Student: A phenylalanine on a loop of this YopX family protein from Clostridium is surrounded by side chains from two helices of an 88-residue minibinder.

The target is: MSREIKFRIRDLKENKFIDLKEFIITFDSCGLEIYKNNGMILEEYEINQYTGLKDANNVDVYEGDLIPYQFNEDVKGVVRYGEYKNPFDDEHASHTGFYVDFREQKHKNLLRKDLGFWLKISCVCGNIYEIN

The starting binder is: MTNEEELQELKEKLLVLVEKFKAAGKNPSEELKAEHKEVKDEVFDLKQKVDAGPADPQLDFLVDVIMLILIMDPNDEEFEKFMKKLLN

Folding the sequences together gives this model.
């Protein structure tokens, strides 16, 4: 099976995505390190995994991307990876995978959380680093 | 009007809307799209009222099913499954 494995890296100090051509990424028994080509270590960063899915505009969807809620465009859900439940599943069923987290404090159940459903009807409208 | 009476009214509006979208196929009018948005807004208002009130599992379920149907593509393979849940 051939699937595209890629990610984007947010420099939290400069608050921008890095250009991977300018960095070296090492992974060994001591962990992950990210270096500029001049040898300086990137100290504050977050890694967003590509979900393997594209939205309706053919845009790659990553962890941390925002998906608008169809009933209120001011509500944004965040693309996450983890365990989730859909409201119409069996009461003990849970799923593991990419989902949309609509952090609505006043609402008990949002419709569905599976990412594939939302990408059929909605597009990425931003990411968690660029919320104003 | 009670939340249950409002639900019944919105259910009837939804059924009419579904038939209009089926008849329009790939070319819904701007007027039909505006009607769709109006129904979506009304159902969302009802959802907020229901969530603020005492728990009513049957009402909660039916409002959630209507909301799901409103955003699904009518040609989605699961569309008729959820329509049956609304009508049973």
């Amino acid at each position: 099976m051939s699937r595209e494995i890629k990610f984007r890296i947010r420099d939290l100090k400069e608050n921008k995505f890095i250009d991977l051509k300018e960095f070296i990424i090492t992974f060994d028994s001591c962990g992950l390190e990210i270096y500029k080509n001049n040898g300086m270590i990137l100290e504050e960063y977050e890694i967003n995994q590509y979900t393997g899915l594209k939205d309706a505009n053919n845009v790659d969807v990553y962890e941390g991307d925002l998906i608008p809620y169809q009933f209120n465009e001011d509500v944004k859900g965040v693309v996450r990876y983890g365990e989730y439940k859909n409201p119409f599943d069996d009461e003990h069923a849970s799923h593991t995978g990419f989902y949309v987290d609509f952090r609505e404090q006043k609402h008990k159940n949002l419709l569905r959380k599976d990412l594939g459903f939302w990408l059929k009807i909605s597009c990425v409208c931003g990411n968690i680093y660029e919320i104003n | 009007m009670t939340n249950e009476e409002e639900l019944q009214e919105l259910k009837e509006k939804l059924l009419v809307l579904v038939e209009k979208f089926k008849a329009a196929g790939k070319n819904p009018s701007e007027e039909l799209k505006a009607e769709h948005k109006e129904v979506k807004d009304e159902v969302f208002d009802l959802k907020q009222k229901v969530d603020a009130g005492p728990a009513d599992p049957q009402l909660d379920f039916l409002v959630d099913v209507i909301m799901l149907i409103l955003i699904m593509d009518p040609n989605d393979e699961e569309f008729e499954k959820f329509m049956k849940k609304l009508l049973n």

What else lines the site?

Tutor: Besides that residue, F71, the target offers loop residues including Q70, F88, H107 and R112, and helical ones including L110, F117, W118 and I121. Every structure and binding outcome here is computed, not measured. Each round makes replacements in the template, the best binder so far, and is compared with it.

Student: What does L68Q do in binder helix 3?

Tutor: Predicted affinity increases, and Q68 enters the template. Leucine lay against the target's F88, R112 and F117. In a shifted pose, glutamine touches L111 and R112 and hydrogen-bonds to the R112 backbone. That bond, impossible for a leucine side chain, may explain the gain.

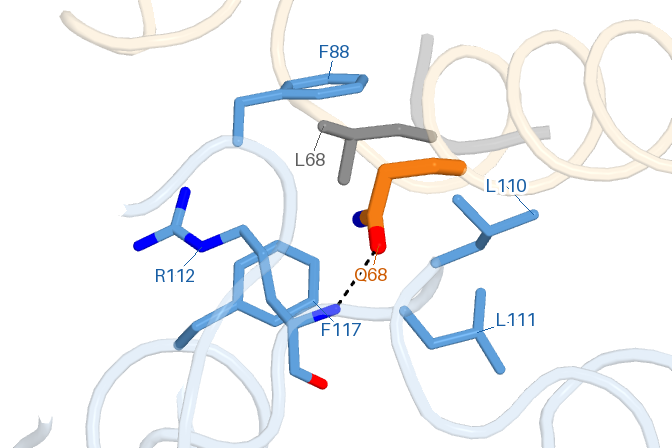
L68Q near target F88, L111, R112 and F117, with the old side chain gray, the new one orange and the target's residues blue. In every panel, a dashed line is a polar contact in that particular model; the discussion ignores those that don't recur across predictions.

Student: What about K40I, D51K and D64A?

Tutor: The modelled interface deteriorates sharply, leaving no reliable pose. K40, in helix 2, hydrogen-bonded to the target's Q70, which isoleucine cannot do. D51 lay near the target's K106, where lysine might be repelled, and D64 touched its L110. Their effects cannot be separated.

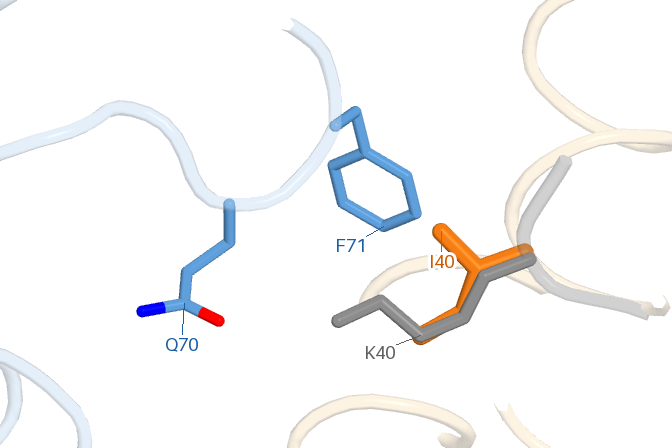
K40I overlaid on the earlier pose, with target Q70 and F71.

Student: And E30P, K40I and Q68L?

Tutor: Predicted affinity decreases steeply, and the binder cannot be placed with confidence. Positions 40 and 68 lose the groups that bonded to the target's Q70 and R112. E30 had no stable contact, but proline could disturb helix 2.

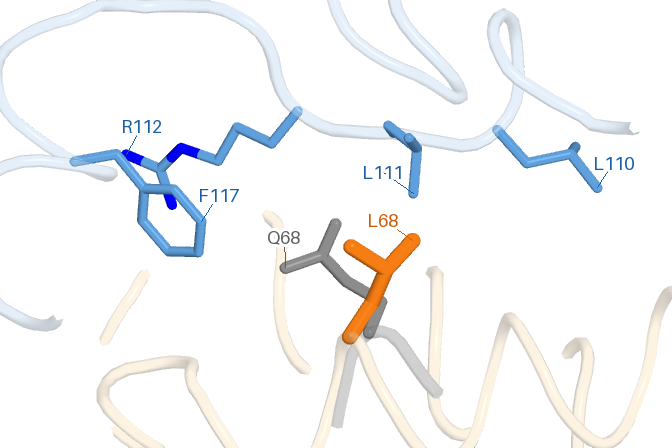
Q68L with target L110, L111, R112 and F117.

Student: How do F44W, K47R and D64S fare?

Tutor: The modelled interface improves greatly, and all three join the template. In helix 2, tryptophan keeps phenylalanine's contacts with the target's Y69, F71 and N72 and also reaches H107. Arginine rests against H107, which lysine only grazed, and serine stays on L110. Broader, flat side chains may cover this patch better, though no replacement is isolated.

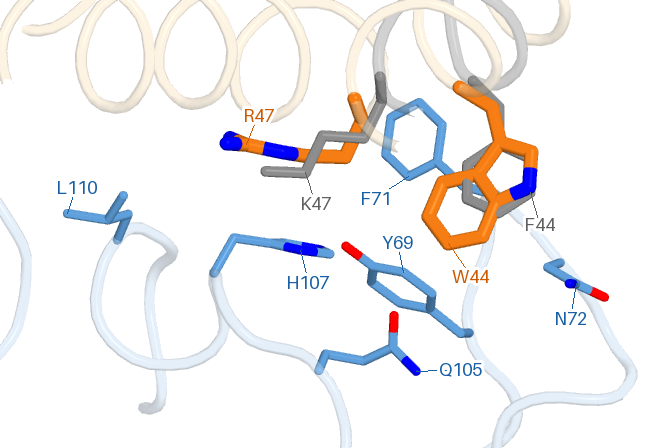
F44W and K47R with target Y69, F71, N72 and H107.

Student: What follows from D51Y, V65S and Q68R?

Tutor: A large decrease in predicted affinity, with no dependable pose. D51 bonded to the target's K106 and H107, V65 gave its F88 a nonpolar contact, and Q68 bonded to the R112 backbone. Serine is a poorer partner for a ring, and arginine beside R112 may be repelled.

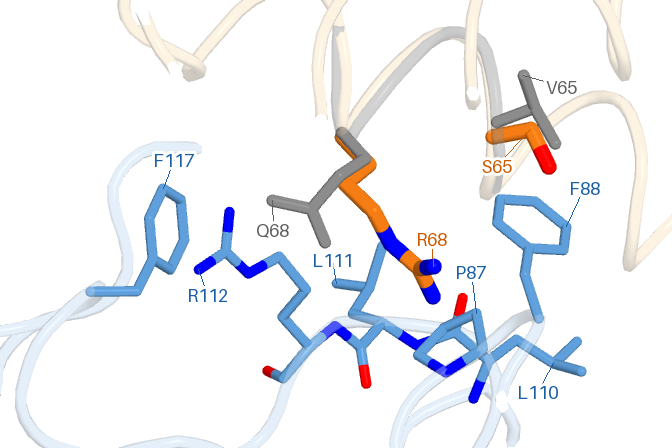
Q68R and V65S overlaid on the earlier pose, with target F88, L111 and R112.

Student: Take W44S, Q68L and L70Y.

Tutor: The modelled interface deteriorates severely, and the binder's position becomes uncertain. Serine cannot span the target's Y69, F71, N72 and H107 as tryptophan did. Leucine gives up the hydrogen bond at 68, and tyrosine may crowd the target's F71, where binder L70 sat.

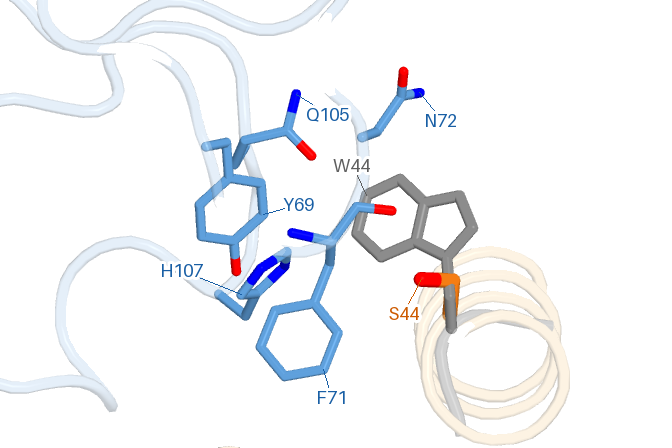
W44S overlaid on the earlier pose, with target Y69, F71, N72 and H107.

Student: What does V18A do in helix 1?

Tutor: Predicted affinity decreases. Neither side chain steadily touches the target, so direct contacts do not explain it. Binder Q68 loses its backbone bond to the target's R112, perhaps because the helices settle differently.

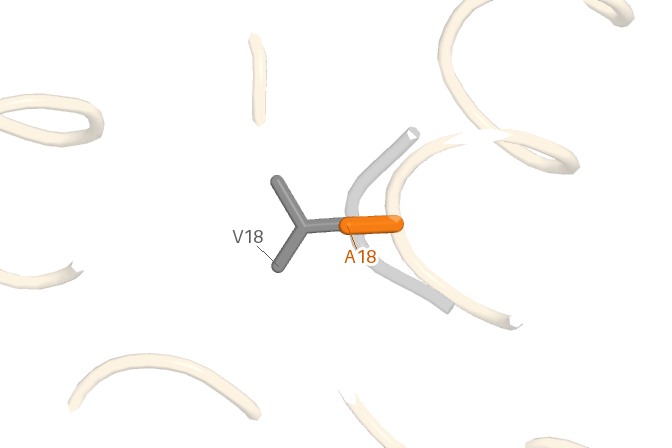
V18A, with no target residue close enough to draw.

Student: And S64L, I71N and F82R?

Tutor: Predicted affinity decreases greatly, and no convincing pose emerges. Binder I71 nestled among the target's Q70, F71, F117, W118 and I121, a mostly hydrophobic pocket that probably suits asparagine poorly. In helix 4, F82 covered the target's P87, F88 and R112, where arginine would bring like charges together. Leucine at 64 adds bulk beside L110.

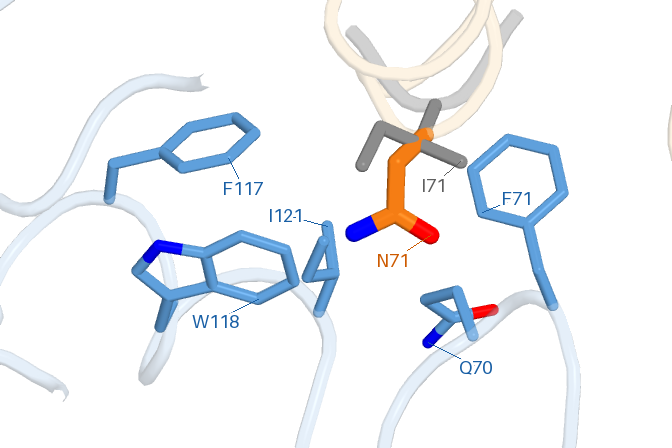
I71N overlaid on the earlier pose, with target Q70, F71, F117, W118 and I121.

Student: What happens with K40A alone?

Tutor: The modelled interface deteriorates markedly. Alanine still touches the target's F71, but the hydrogen bonds to Q70's backbone and side chain vanish. The pose shifts, taking binder W44 off F71 and N72, and R47 off H107. Lysine's long reach and charged tip seem to hold helix 2 in place.

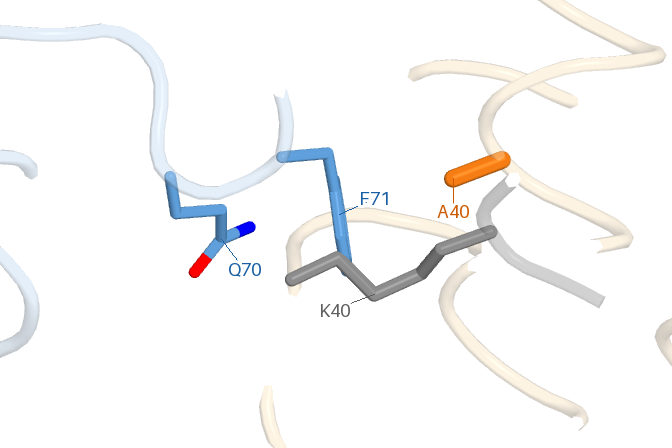
K40A with target Q70 and F71.

Student: How about K40T with W44Y?

Tutor: Predicted affinity decreases sharply, without a trustworthy pose. Threonine can hydrogen-bond but is probably too short to reach the target's Q70, and tyrosine offers less ring surface than tryptophan to the patch around F71.

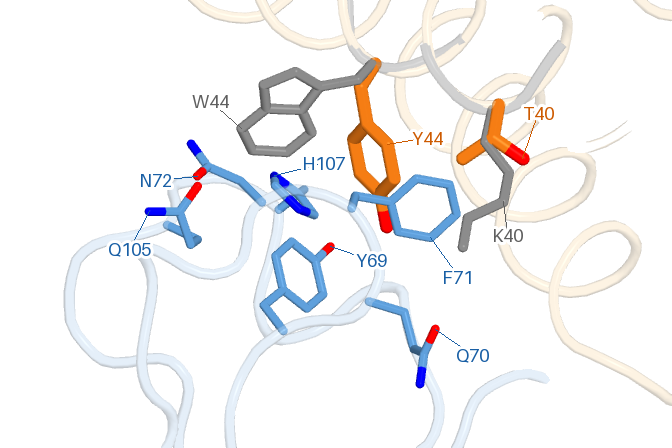
W44Y and K40T overlaid on the earlier pose, with target Y69, Q70, F71 and N72.

Student: What of D76L, in the loop after helix 3?

Tutor: The modelled interface deteriorates substantially. Aspartate formed a salt bridge with the target's R112, while leucine finds no lasting partner. Binder F82 also leaves R112, suggesting that the charge pair helps position that arginine.

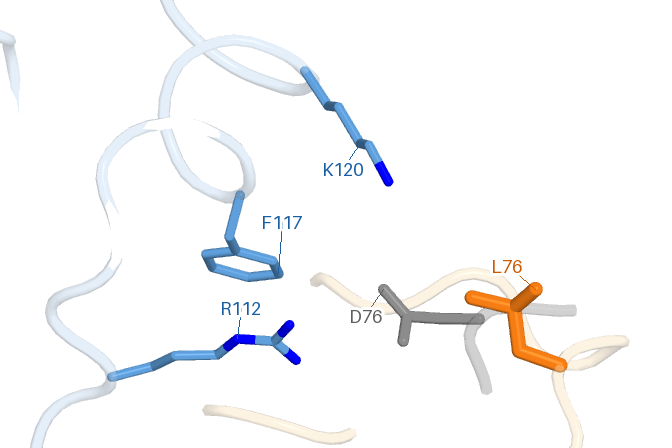
D76L with target R112, F117 and K120.

Student: And I71L with D76F?

Tutor: There is a large decrease in predicted affinity. Leucine keeps isoleucine's neighbours, but phenylalanine drops the salt bridge to the target's R112. Binder E78 picks one up, yet K40 and Q68 lose their hydrogen bonds. Since removing D76 is costly by itself, leucine's effect remains unclear.

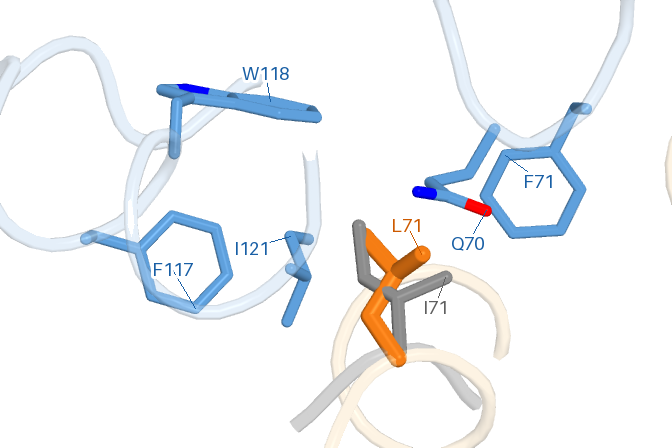
I71L with target Q70, F71, F117, W118 and I121.

Student: What do R47K, F61I and L70K give?

Tutor: The modelled interface deteriorates heavily. Lysine at 47 only brushes the target's H107, and lysine at 70 gives up leucine's contact with F71. Isoleucine at 61 still meets F88. Binder K40 also loses its bonds to Q70, so weaker packing around F71 may have wider effects.

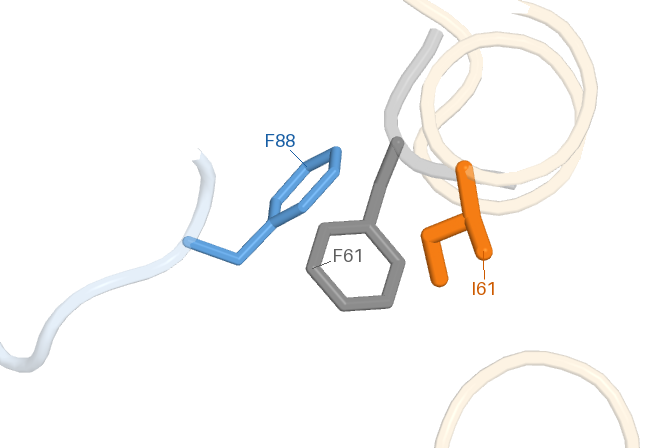
F61I with target F88, the old binder laid onto the new pose.

Student: And E38Q with F61E?

Tutor: Predicted affinity increases, so both enter the template. Position 38, in helix 2, has no regular target contact either way. Glutamate at 61 leans on the target's F88 as phenylalanine did, and binder K81 now touches that ring too. The contacts do little to explain the gain, but 61 apparently need not be aromatic.

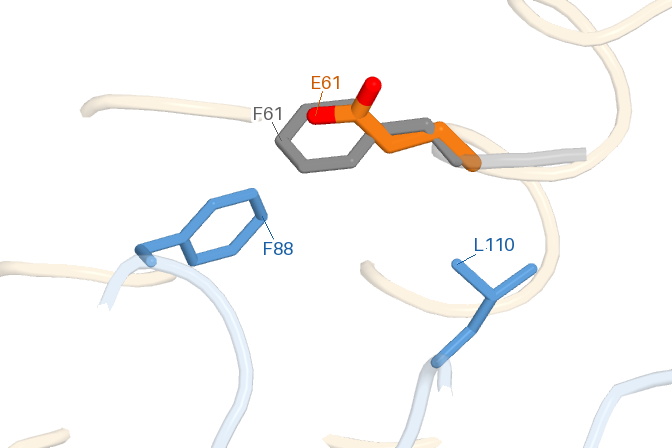
F61E with target F88 and L110.

Student: How do D51L and E78I turn out?

Tutor: The modelled interface deteriorates. Leucine loses aspartate's packing and backbone hydrogen bond with the target's K106. Isoleucine in helix 4 keeps R112 and adds F88, but binder E61 and V65 leave that ring, and R47 leaves H107. Both acids may suit their positively charged neighbours better.

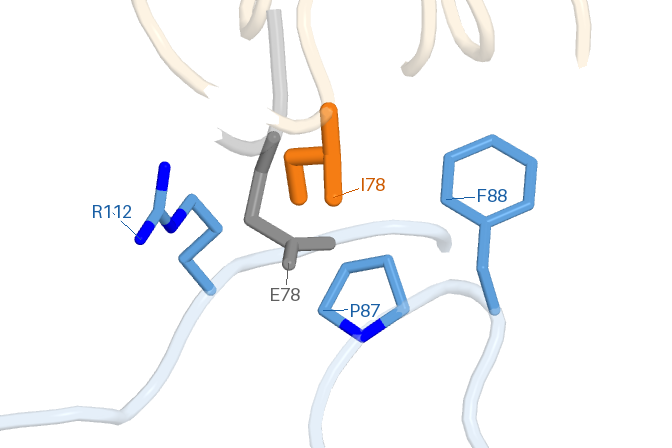
E78I with target P87, F88 and R112.

Student: What about K40A with E61D?

Tutor: Predicted affinity decreases considerably. Alanine again forfeits the bond to the target's Q70, and binder W44 slips off F71. The shorter aspartate no longer reaches F88, though K40A alone may account for the loss.

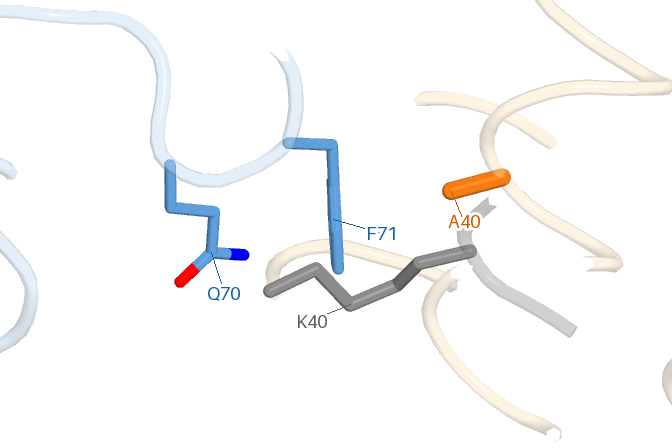
K40A with target Q70 and F71.

Student: And K40M with W44F?

Tutor: The modelled interface deteriorates drastically, and no pose is credible. Methionine has nearly lysine's length but lacks the amine that bonded to the target's Q70. Phenylalanine shrinks the ring against Y69, F71 and N72, and may contribute too.

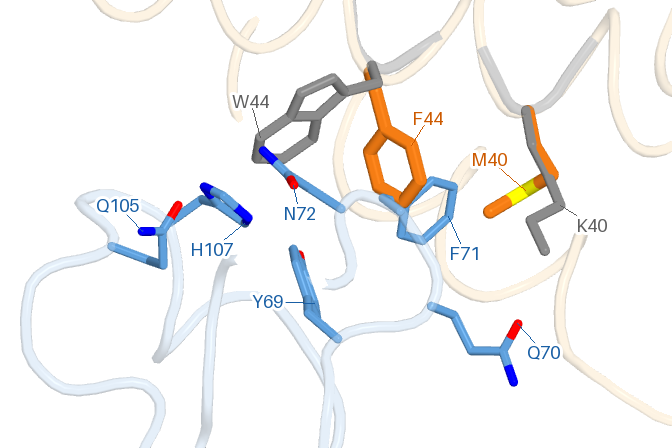
W44F and K40M overlaid on the earlier pose, with target Y69, Q70, F71 and N72.

Student: What comes of Q68V and K81R?

Tutor: Predicted affinity decreases greatly. Valine touches the target's R112 but loses the backbone bond, along with L111 and F117. In helix 4, arginine keeps lysine's bond to the F88 backbone and trades ring packing for a salt bridge with D89. The losses at 68 plausibly dominate.

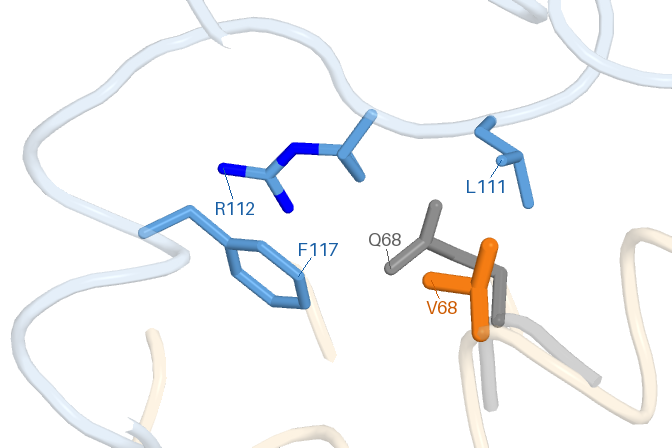
Q68V with target L111, R112 and F117.

Student: And R47Q, E61K and F82L?

Tutor: The modelled interface deteriorates steeply. Glutamine still meets the target's H107, but lysine at 61 leaves F88, and leucine at 82 keeps F88 while losing P87 and R112. Binder K40's bond to Q70 also goes. Thinner cover around F88 is one possible cause.

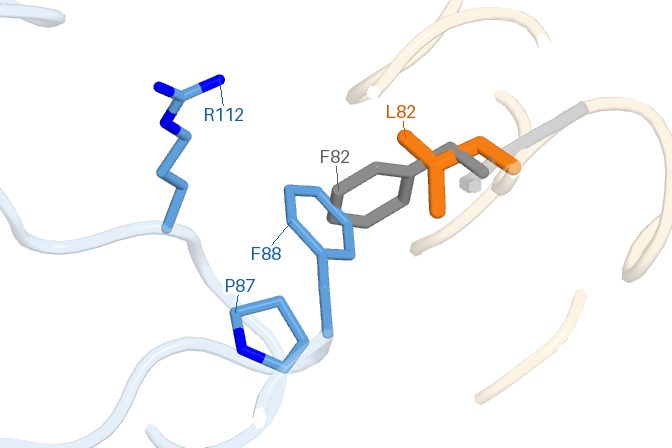
F82L with target P87, F88 and R112.

Student: Which design is best overall?

Tutor: The template carrying E38Q, F44W, K47R, F61E, D64S and L68Q. Its modelled interface is confident, and its predicted affinity is far above the starting binder's.

Its sequence is: MTNEEELQELKEKLLVLVEKFKAAGKNPSEELKAEHKQVKDEVWDLRQKVDAGPADPQLDELVSVIMQILIMDPNDEEFEKFMKKLLN

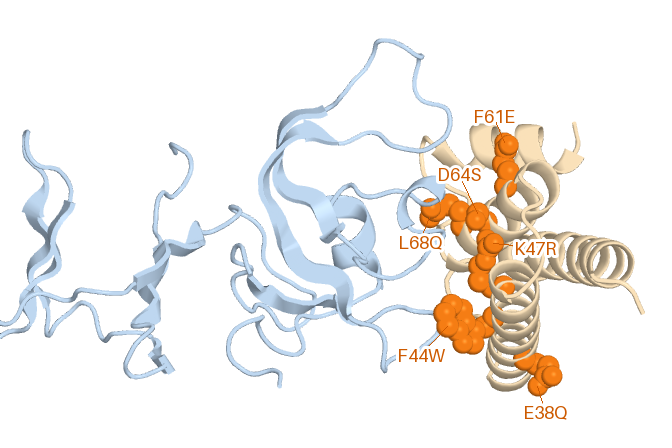
The final complex, target pale blue and binder pale orange, with side chains that differ from the start as orange spheres.

Student: So what does this target want?

Tutor: The predictions favor precise polar contacts around a hydrophobic core. Single replacements support binder K40 bonding to the target's Q70, Q68 bonding to the R112 backbone, and D76 pairing with R112's charge. They also favor keeping V18, away from the interface.

Evidence from combined replacements is less certain. It favors broad side chains, binder W44 and R47, across the target's Y69, F71 and H107, and nonpolar L70 and I71 against the target's F71, with I71 also reaching F117, W118 and I121. Around the target's F88, it favors binder V65, aromatic F82 and E61, with small S64 beside L110 and D51 beside K106.

The predictions argue against removing the polar ends at binder positions 40, 68 and 76, shrinking W44, making 70 or 71 polar, and putting positive charge at 68 or 82 beside the target's R112.